A nanobody against a YabP/YqfC family sporulation protein

The starting design was a 117-residue nanobody that sat across the strands of its target, a YabP/YqfC family sporulation protein from Pumilibacter, and reached onto a neighbouring helix. All the structures and binding changes described here were computed, and none was measured.

Target sequence: MSFFGEMASALGFDEARLALGYNYIVYNGEAVYIEGVKRILRIDENETAFSVAGGVLYVSGKSLNVADICGGSVTVRGEIFAVYTSKALEKQNGGEKQ

Starting nanobody: QVQLQESGGGLVQPGGSLRLSCAASGFTLNIISMRWYRQAPGEEREFVAFINLVVGITNYADSVKGRFTISRDNGKNTLYLQMNSLKPEDTAVYFCVARDLEAEDSWGQGTQVTVSS

Residues are numbered sequentially along each chain, without an antibody numbering scheme. The binder's Arg35 and Arg99 formed salt bridges with an acidic patch on the target, Asp44 and Glu47. CDR2 stretched from target Asn46 across to Phe81 and Tyr84, while CDR3 lay against target Leu41, Arg42 and Tyr58 and met the helix around Leu89. CDR1 added contacts with target Glu47, Tyr58 and Asn93. Each mutant was made from the best design so far, called the parent, and compared with it.

1. The first mutant had arginine in place of Asn59, a CDR2 residue that lay against target Asn46 and hydrogen-bonded to it. Predicted binding was much weaker, and the parent was kept. The mutant could not be placed reliably on the target, so its contacts were uncertain. A long, positive side chain may have been a poor fit where a short polar one had met the target's loop.

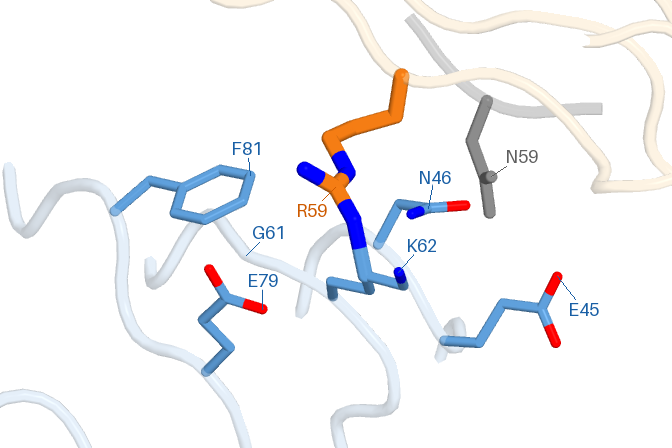
Arginine in place of Asn59 near target Asn46, Lys62 and Phe81, with the old side chain in gray, the new one in orange and target residues in blue. Each close-up shows one of several predicted models, with close polar atoms joined by dashes; the description keeps to bonds found in a majority of the models.

2. In CDR1, arginine went in place of Leu29, which made a backbone hydrogen bond to Asn93 in the target's helix. The edit was predicted to be harmless, with no clear gain, and the parent stayed. Arg29 made the same bond. A contact through the main chain can be largely indifferent to the side chain, which probably explains why so big a chemical change mattered so little.

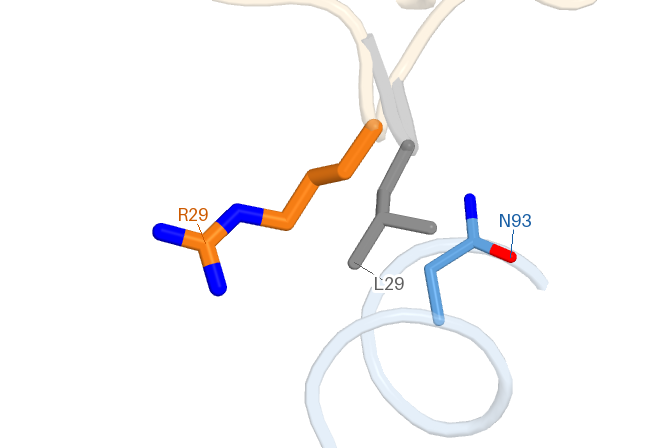
Arginine in place of Leu29, with target Asn93.

3. Asparagine was put in place of Ser33, the CDR1 residue that hydrogen-bonded to target Glu47. Predicted affinity fell sharply, and the edit was dropped. No dependable arrangement of the complex emerged. Asparagine can also donate hydrogen bonds, so the likelier difficulty was its size and geometry beside a glutamate that the binder's Arg35 and Arg99 already engaged.

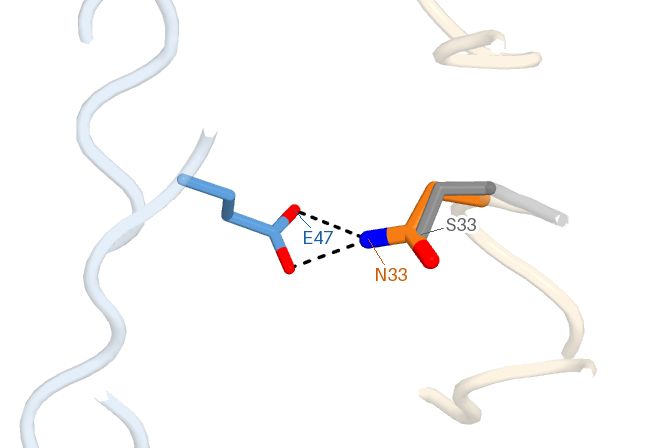
Asparagine in place of Ser33, with target Glu47.

4. This mutant carried tyrosine in place of Arg99 in CDR3. The arginine formed salt bridges with target Asp44 and Glu47, but also rested against the like-charged target Arg42. The modelled interaction got weaker, so Arg99 remained. Where the tyrosine would sit was unresolved, but giving up the attraction to the acidic patch presumably cost more than relieving the repulsion gained.

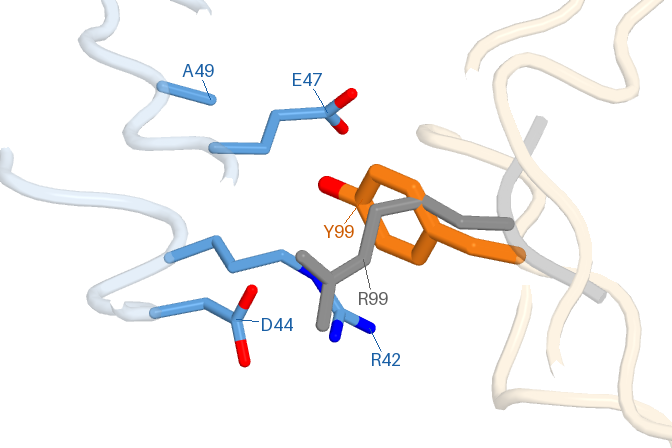
Tyrosine in place of Arg99, with target Arg42, Asp44, Glu47 and Ala49.

5. Tyrosine was tried in place of Asn59, the CDR2 hydrogen-bond partner of target Asn46. The mutant was expected to be a far weaker binder and was set aside. Its position on the target was uncertain. Since a neutral ring had now fared as poorly as arginine, bulk or the loss of a short polar group seemed a better explanation than charge alone.

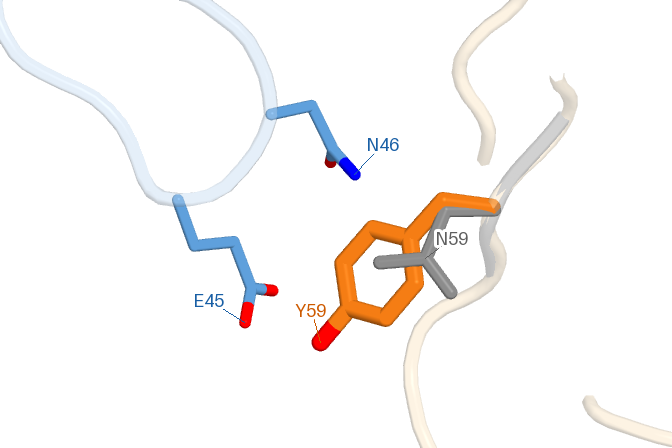
Tyrosine in place of Asn59, laid onto the parent's pose beside target Glu45 and Asn46.

6. Glycine went in place of Glu104, a CDR3 residue that only grazed target Arg42. The edit was predicted to be very harmful and was not kept. The model gave no trustworthy placement, and the slight original contact did not explain so large a loss. Glycine may have loosened the loop, or the glutamate's charge may have helped at a distance.

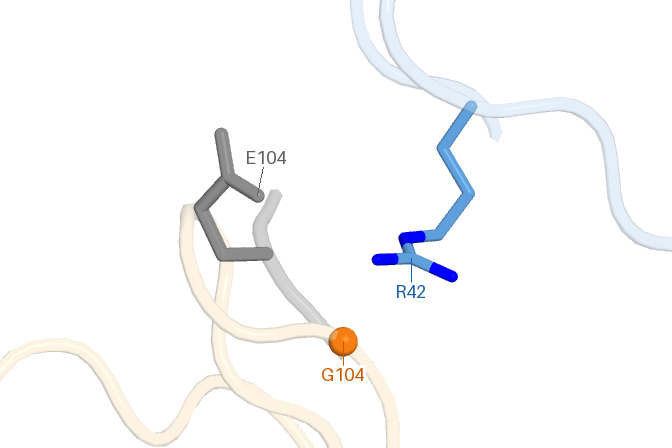
Glycine in place of Glu104, with target Arg42.

7. The next edit was aspartate in place of Ala103. This CDR3 alanine nestled against target Leu41 and Tyr58 and made backbone hydrogen bonds to target Arg42 and Tyr58. Predicted binding became far weaker, and the alanine stayed. Although the new contacts could not be established, a carboxylate would probably have had to shed water to enter this snug, largely nonpolar site, and could have displaced the backbone too.

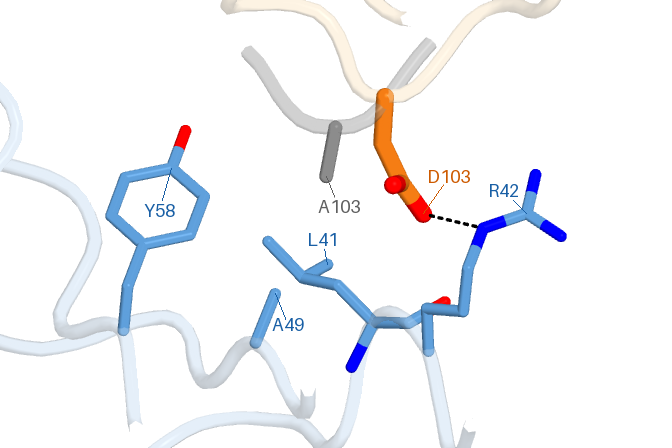
Aspartate in place of Ala103, among target Leu41, Arg42, Ala49 and Tyr58.

8. Three edits came together: valine in place of Ile32, alanine in place of Val54 and glutamate in place of Asp105. In CDR1, Ile32 touched target Tyr58; in CDR2, Val54 touched target Tyr84 and Leu89; and in CDR3, Asp105 formed a salt bridge with target Arg42. Predicted affinity fell, and none was carried forward. The complex was too uncertain to interpret. Trimming hydrophobic side chains and lengthening the acidic one could each have contributed, and this mutant did not separate them.

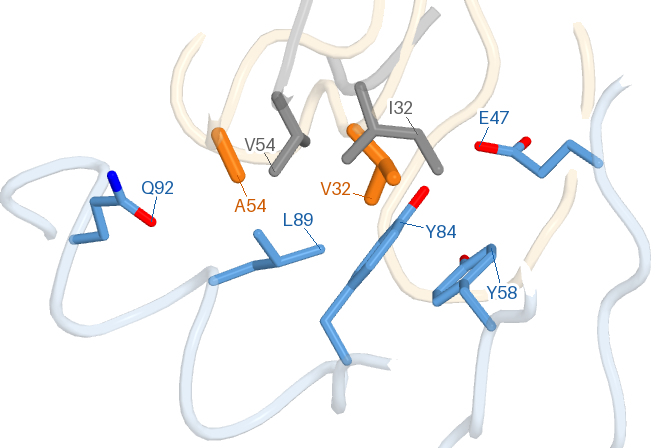
Valine in place of Ile32 and alanine in place of Val54, with target Glu47, Tyr58, Tyr84 and Leu89.

9. Tyrosine was put in place of Leu101 in CDR3. The leucine lay along Ser86, Leu89 and Glu90 of the target's helix, with a backbone hydrogen bond to target Tyr58. This edit was predicted to be harmful, leaving the parent unchanged. The tyrosine's contacts were not reliably defined, but a large, rigid ring may have been hard to accommodate between strand and helix.

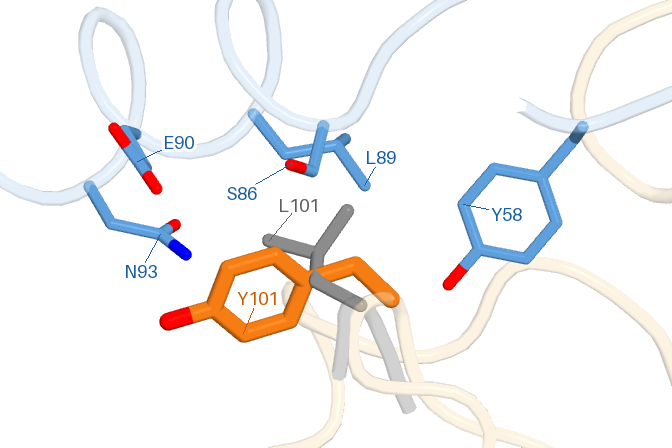
Tyrosine in place of Leu101, with target Tyr58, Ser86, Leu89 and Glu90.

10. In CDR2, lysine went in place of Val55, which just brushed target Ser60 and Ala82. The modelled interaction weakened, and the valine was retained. No convincing bound position was found. Lysine would have brought a charge toward the nonpolar surface around target Phe81 and Ala82, perhaps with no partner to compensate for it.

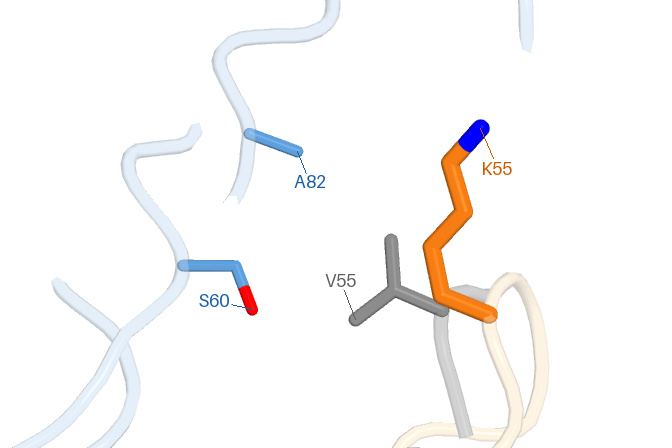
Lysine in place of Val55, with target Ser60 and Ala82.

11. This mutant had threonine in place of Ile57, a CDR2 residue that leaned on target Phe81. Predicted affinity rose, and the mutant became the parent. Thr57 still touched Phe81, so that contact did not explain the gain. Threonine keeps isoleucine's branched shape while being smaller and more polar, which may have suited a partly exposed position.

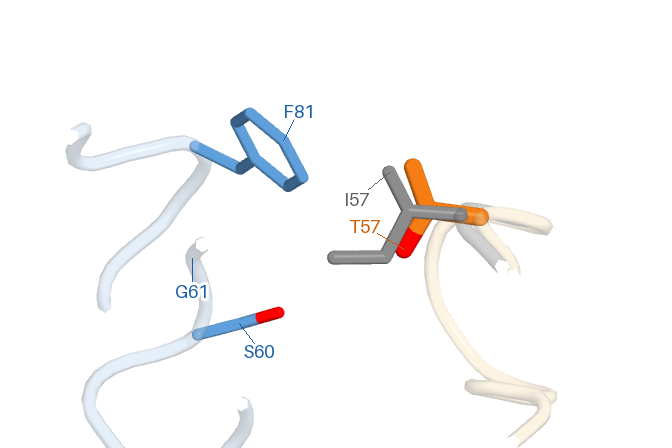
Threonine in place of Ile57, with target Ser60, Gly61 and Phe81.

12. Arginine was tried in place of Asp105, the CDR3 salt-bridge partner of target Arg42. Predicted binding was much weaker than the new parent's, and the edit was discarded. The mutant had no well-defined placement. The simplest reading was electrostatic: an attraction had become a repulsion, at a target arginine that already had the binder's Arg99 close by.

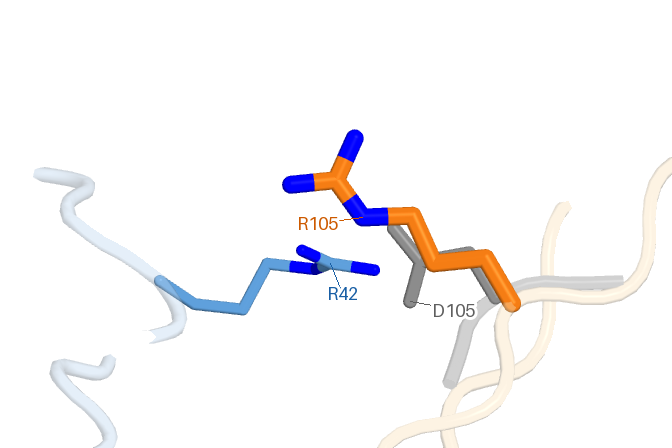
Arginine in place of Asp105, laid onto the parent's pose beside target Arg42.

13. Arginine then went in place of Ser33, whose hydroxyl hydrogen-bonded to target Glu47. The modelled interaction got far weaker, and the serine stayed. No new contacts could be assigned with confidence. A positive charge looks complementary to glutamate, but the binder's Arg35 and Arg99 already served that patch. Together with the asparagine result, this suggested that there was room only for a small residue.

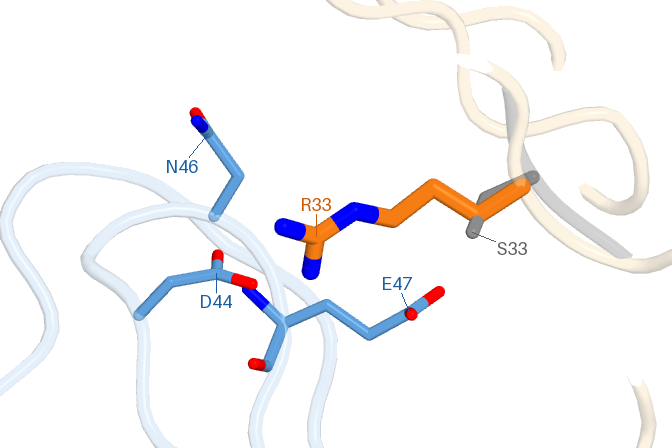
Arginine in place of Ser33, laid onto the parent's pose near target Asp44, Asn46 and Glu47.

14. Isoleucine was put in place of Val55, the CDR2 residue in marginal contact with target Ser60 and Ala82. The edit was predicted to be helpful and joined Thr57 in the parent. Ile55 settled against target Phe81 and Ala82, while the binder's Leu101 lost its contact with target Glu90. The extra carbon probably let the side chain reach a nonpolar surface that valine fell short of and charged lysine did not suit.

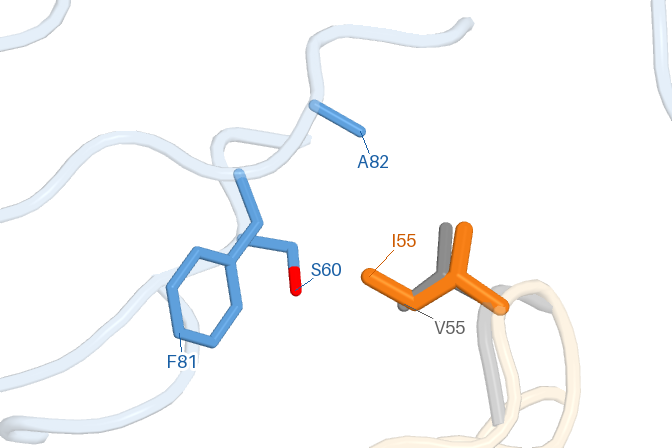
Isoleucine in place of Val55, with target Ser60, Phe81 and Ala82.

15. This mutant combined arginine in place of Leu29, aspartate in place of Asn59 and isoleucine in place of Leu101. In the parent, Leu29 made its backbone bond to target Asn93, and Asn59 hydrogen-bonded to target Asn46 and by now also touched target Lys62. Leu101 met target Ser86 and Leu89 and bonded through its backbone to target Tyr58. Predicted binding was stronger, and all three edits were carried forward. Arg29 lost the Asn93 bond and only skimmed target Gln98. Asp59 kept the asparagine's contacts, while Ile101 held on to Tyr58 and Leu89 and exchanged Ser86 for target Glu90. A negative charge near Lys62 with no added bulk could have helped, as could a different fit against the helix. Arg29 alone had made little difference earlier, but no single edit could be credited here.

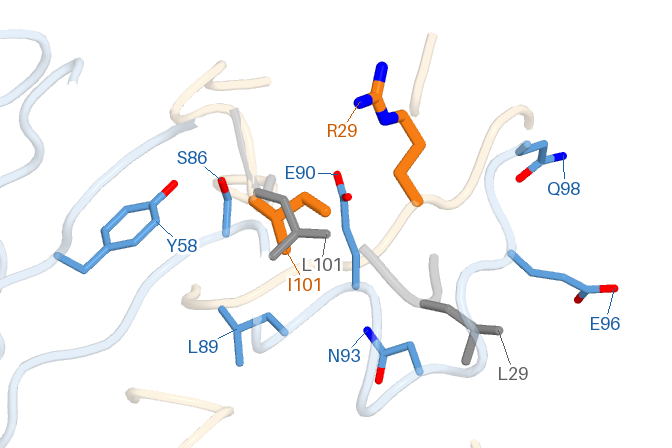
Isoleucine in place of Leu101 and arginine in place of Leu29, with target Tyr58, Ser86, Leu89, Glu90, Asn93 and Gln98.

16. Tyrosines went in place of Ile32, Thr57 and Ile101, one in each CDR. Ile32 rested on target Tyr58 and Thr57 on target Phe81, while Ile101 touched target Leu89 and Glu90 and made the backbone bond to Tyr58. Predicted affinity fell steeply, and the parent was kept. The model could not settle how this mutant sat. The added rings probably crowded the interface; tyrosine at 101 had already been unfavourable alone, but the share of the other two was unknown.

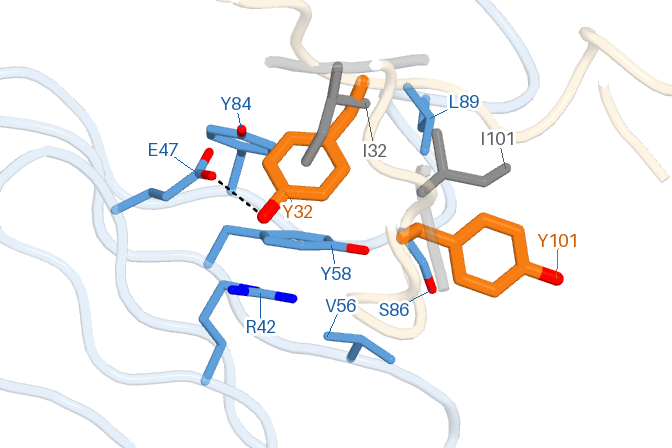
Tyrosines in place of Ile101 and Ile32, with target Val56, Tyr58, Tyr84, Ser86 and Leu89.

17. Glutamate was put in place of Asp105, the partner of target Arg42, this time as the only edit. The mutant was expected to be a weaker binder and was not retained. Glu105 still touched Arg42 but no longer formed the salt bridge. Elsewhere, the binder's Ile101 gained a contact with target Ser86, and its Phe27 lost one with target Gln98. With the charge unchanged, the extra methylene had probably moved the carboxylate out of position.

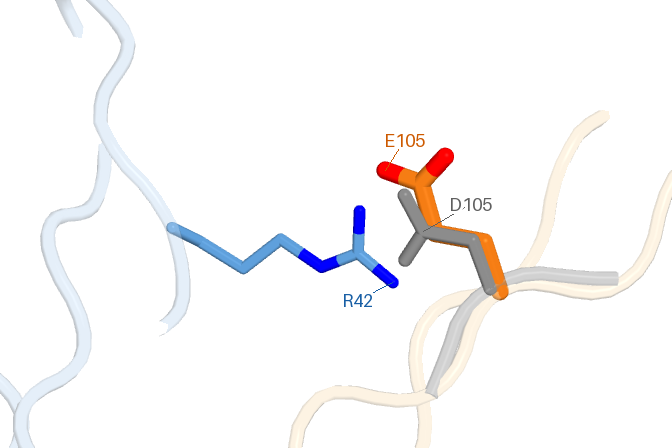
Glutamate in place of Asp105, with target Arg42.

18. Glutamine went in place of Asp100, a CDR3 residue with a backbone hydrogen bond to target Tyr58. The modelled interaction became much weaker, and the aspartate stayed. Gln100 lacked that bond and made only glancing contact with target Arg42. The binder also lost the backbone bond from Ile101 to target Tyr58, and the contacts of Ala103 with target Leu41 and of Phe27 with target Gln98. Such widespread changes suggested that the aspartate had helped hold CDR3 in shape.

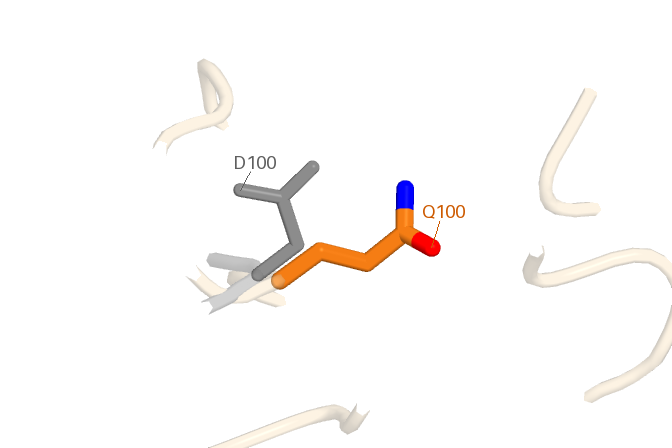
Glutamine in place of Asp100, with no target residue near enough to be drawn.

The best design overall was mutant 15, whose predicted binding was far stronger than the starting design's and whose interface was modelled with confidence. It differed from the start by Arg29, Ile55, Thr57, Asp59 and Ile101.

Final nanobody: QVQLQESGGGLVQPGGSLRLSCAASGFTRNIISMRWYRQAPGEEREFVAFINLVIGTTDYADSVKGRFTISRDNGKNTLYLQMNSLKPEDTAVYFCVARDIEAEDSWGQGTQVTVSS

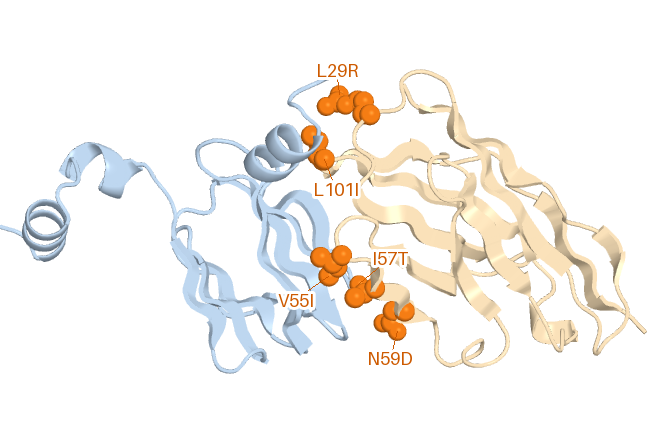
The whole final complex, with the target in pale blue, the binder in pale orange and the side chains that differ from the start as orange spheres.

The predictions favoured a binder that matched this target's charges closely: Arg35, Arg99 and a small hydrogen-bonding Ser33 at the target's Asp44 and Glu47 patch, and aspartate specifically at 105 for target Arg42. They also favoured a CDR3 whose backbone lay against target Tyr58, with a small alanine at 103, an aliphatic residue at 101 facing the helix, and Asp100 and Glu104 retained, possibly for the loop's shape. In CDR2, isoleucine at 55 and threonine at 57 suited the surface around target Phe81, and a short asparagine or aspartate at 59 suited target Asn46. The binder's Ile32, Phe50, Asn52 and Val54 also lined the interface, though none was tested alone, while position 29 tolerated change.

The predictions argued against larger side chains at binder positions 33 and 59, tyrosine at 99 or 101, lysine at 55, aspartate at 103, and a longer or oppositely charged residue at 105. Glutamine at 100 and glycine at 104 were also strongly disfavoured, even though the side chains they replaced had little direct contact with the target.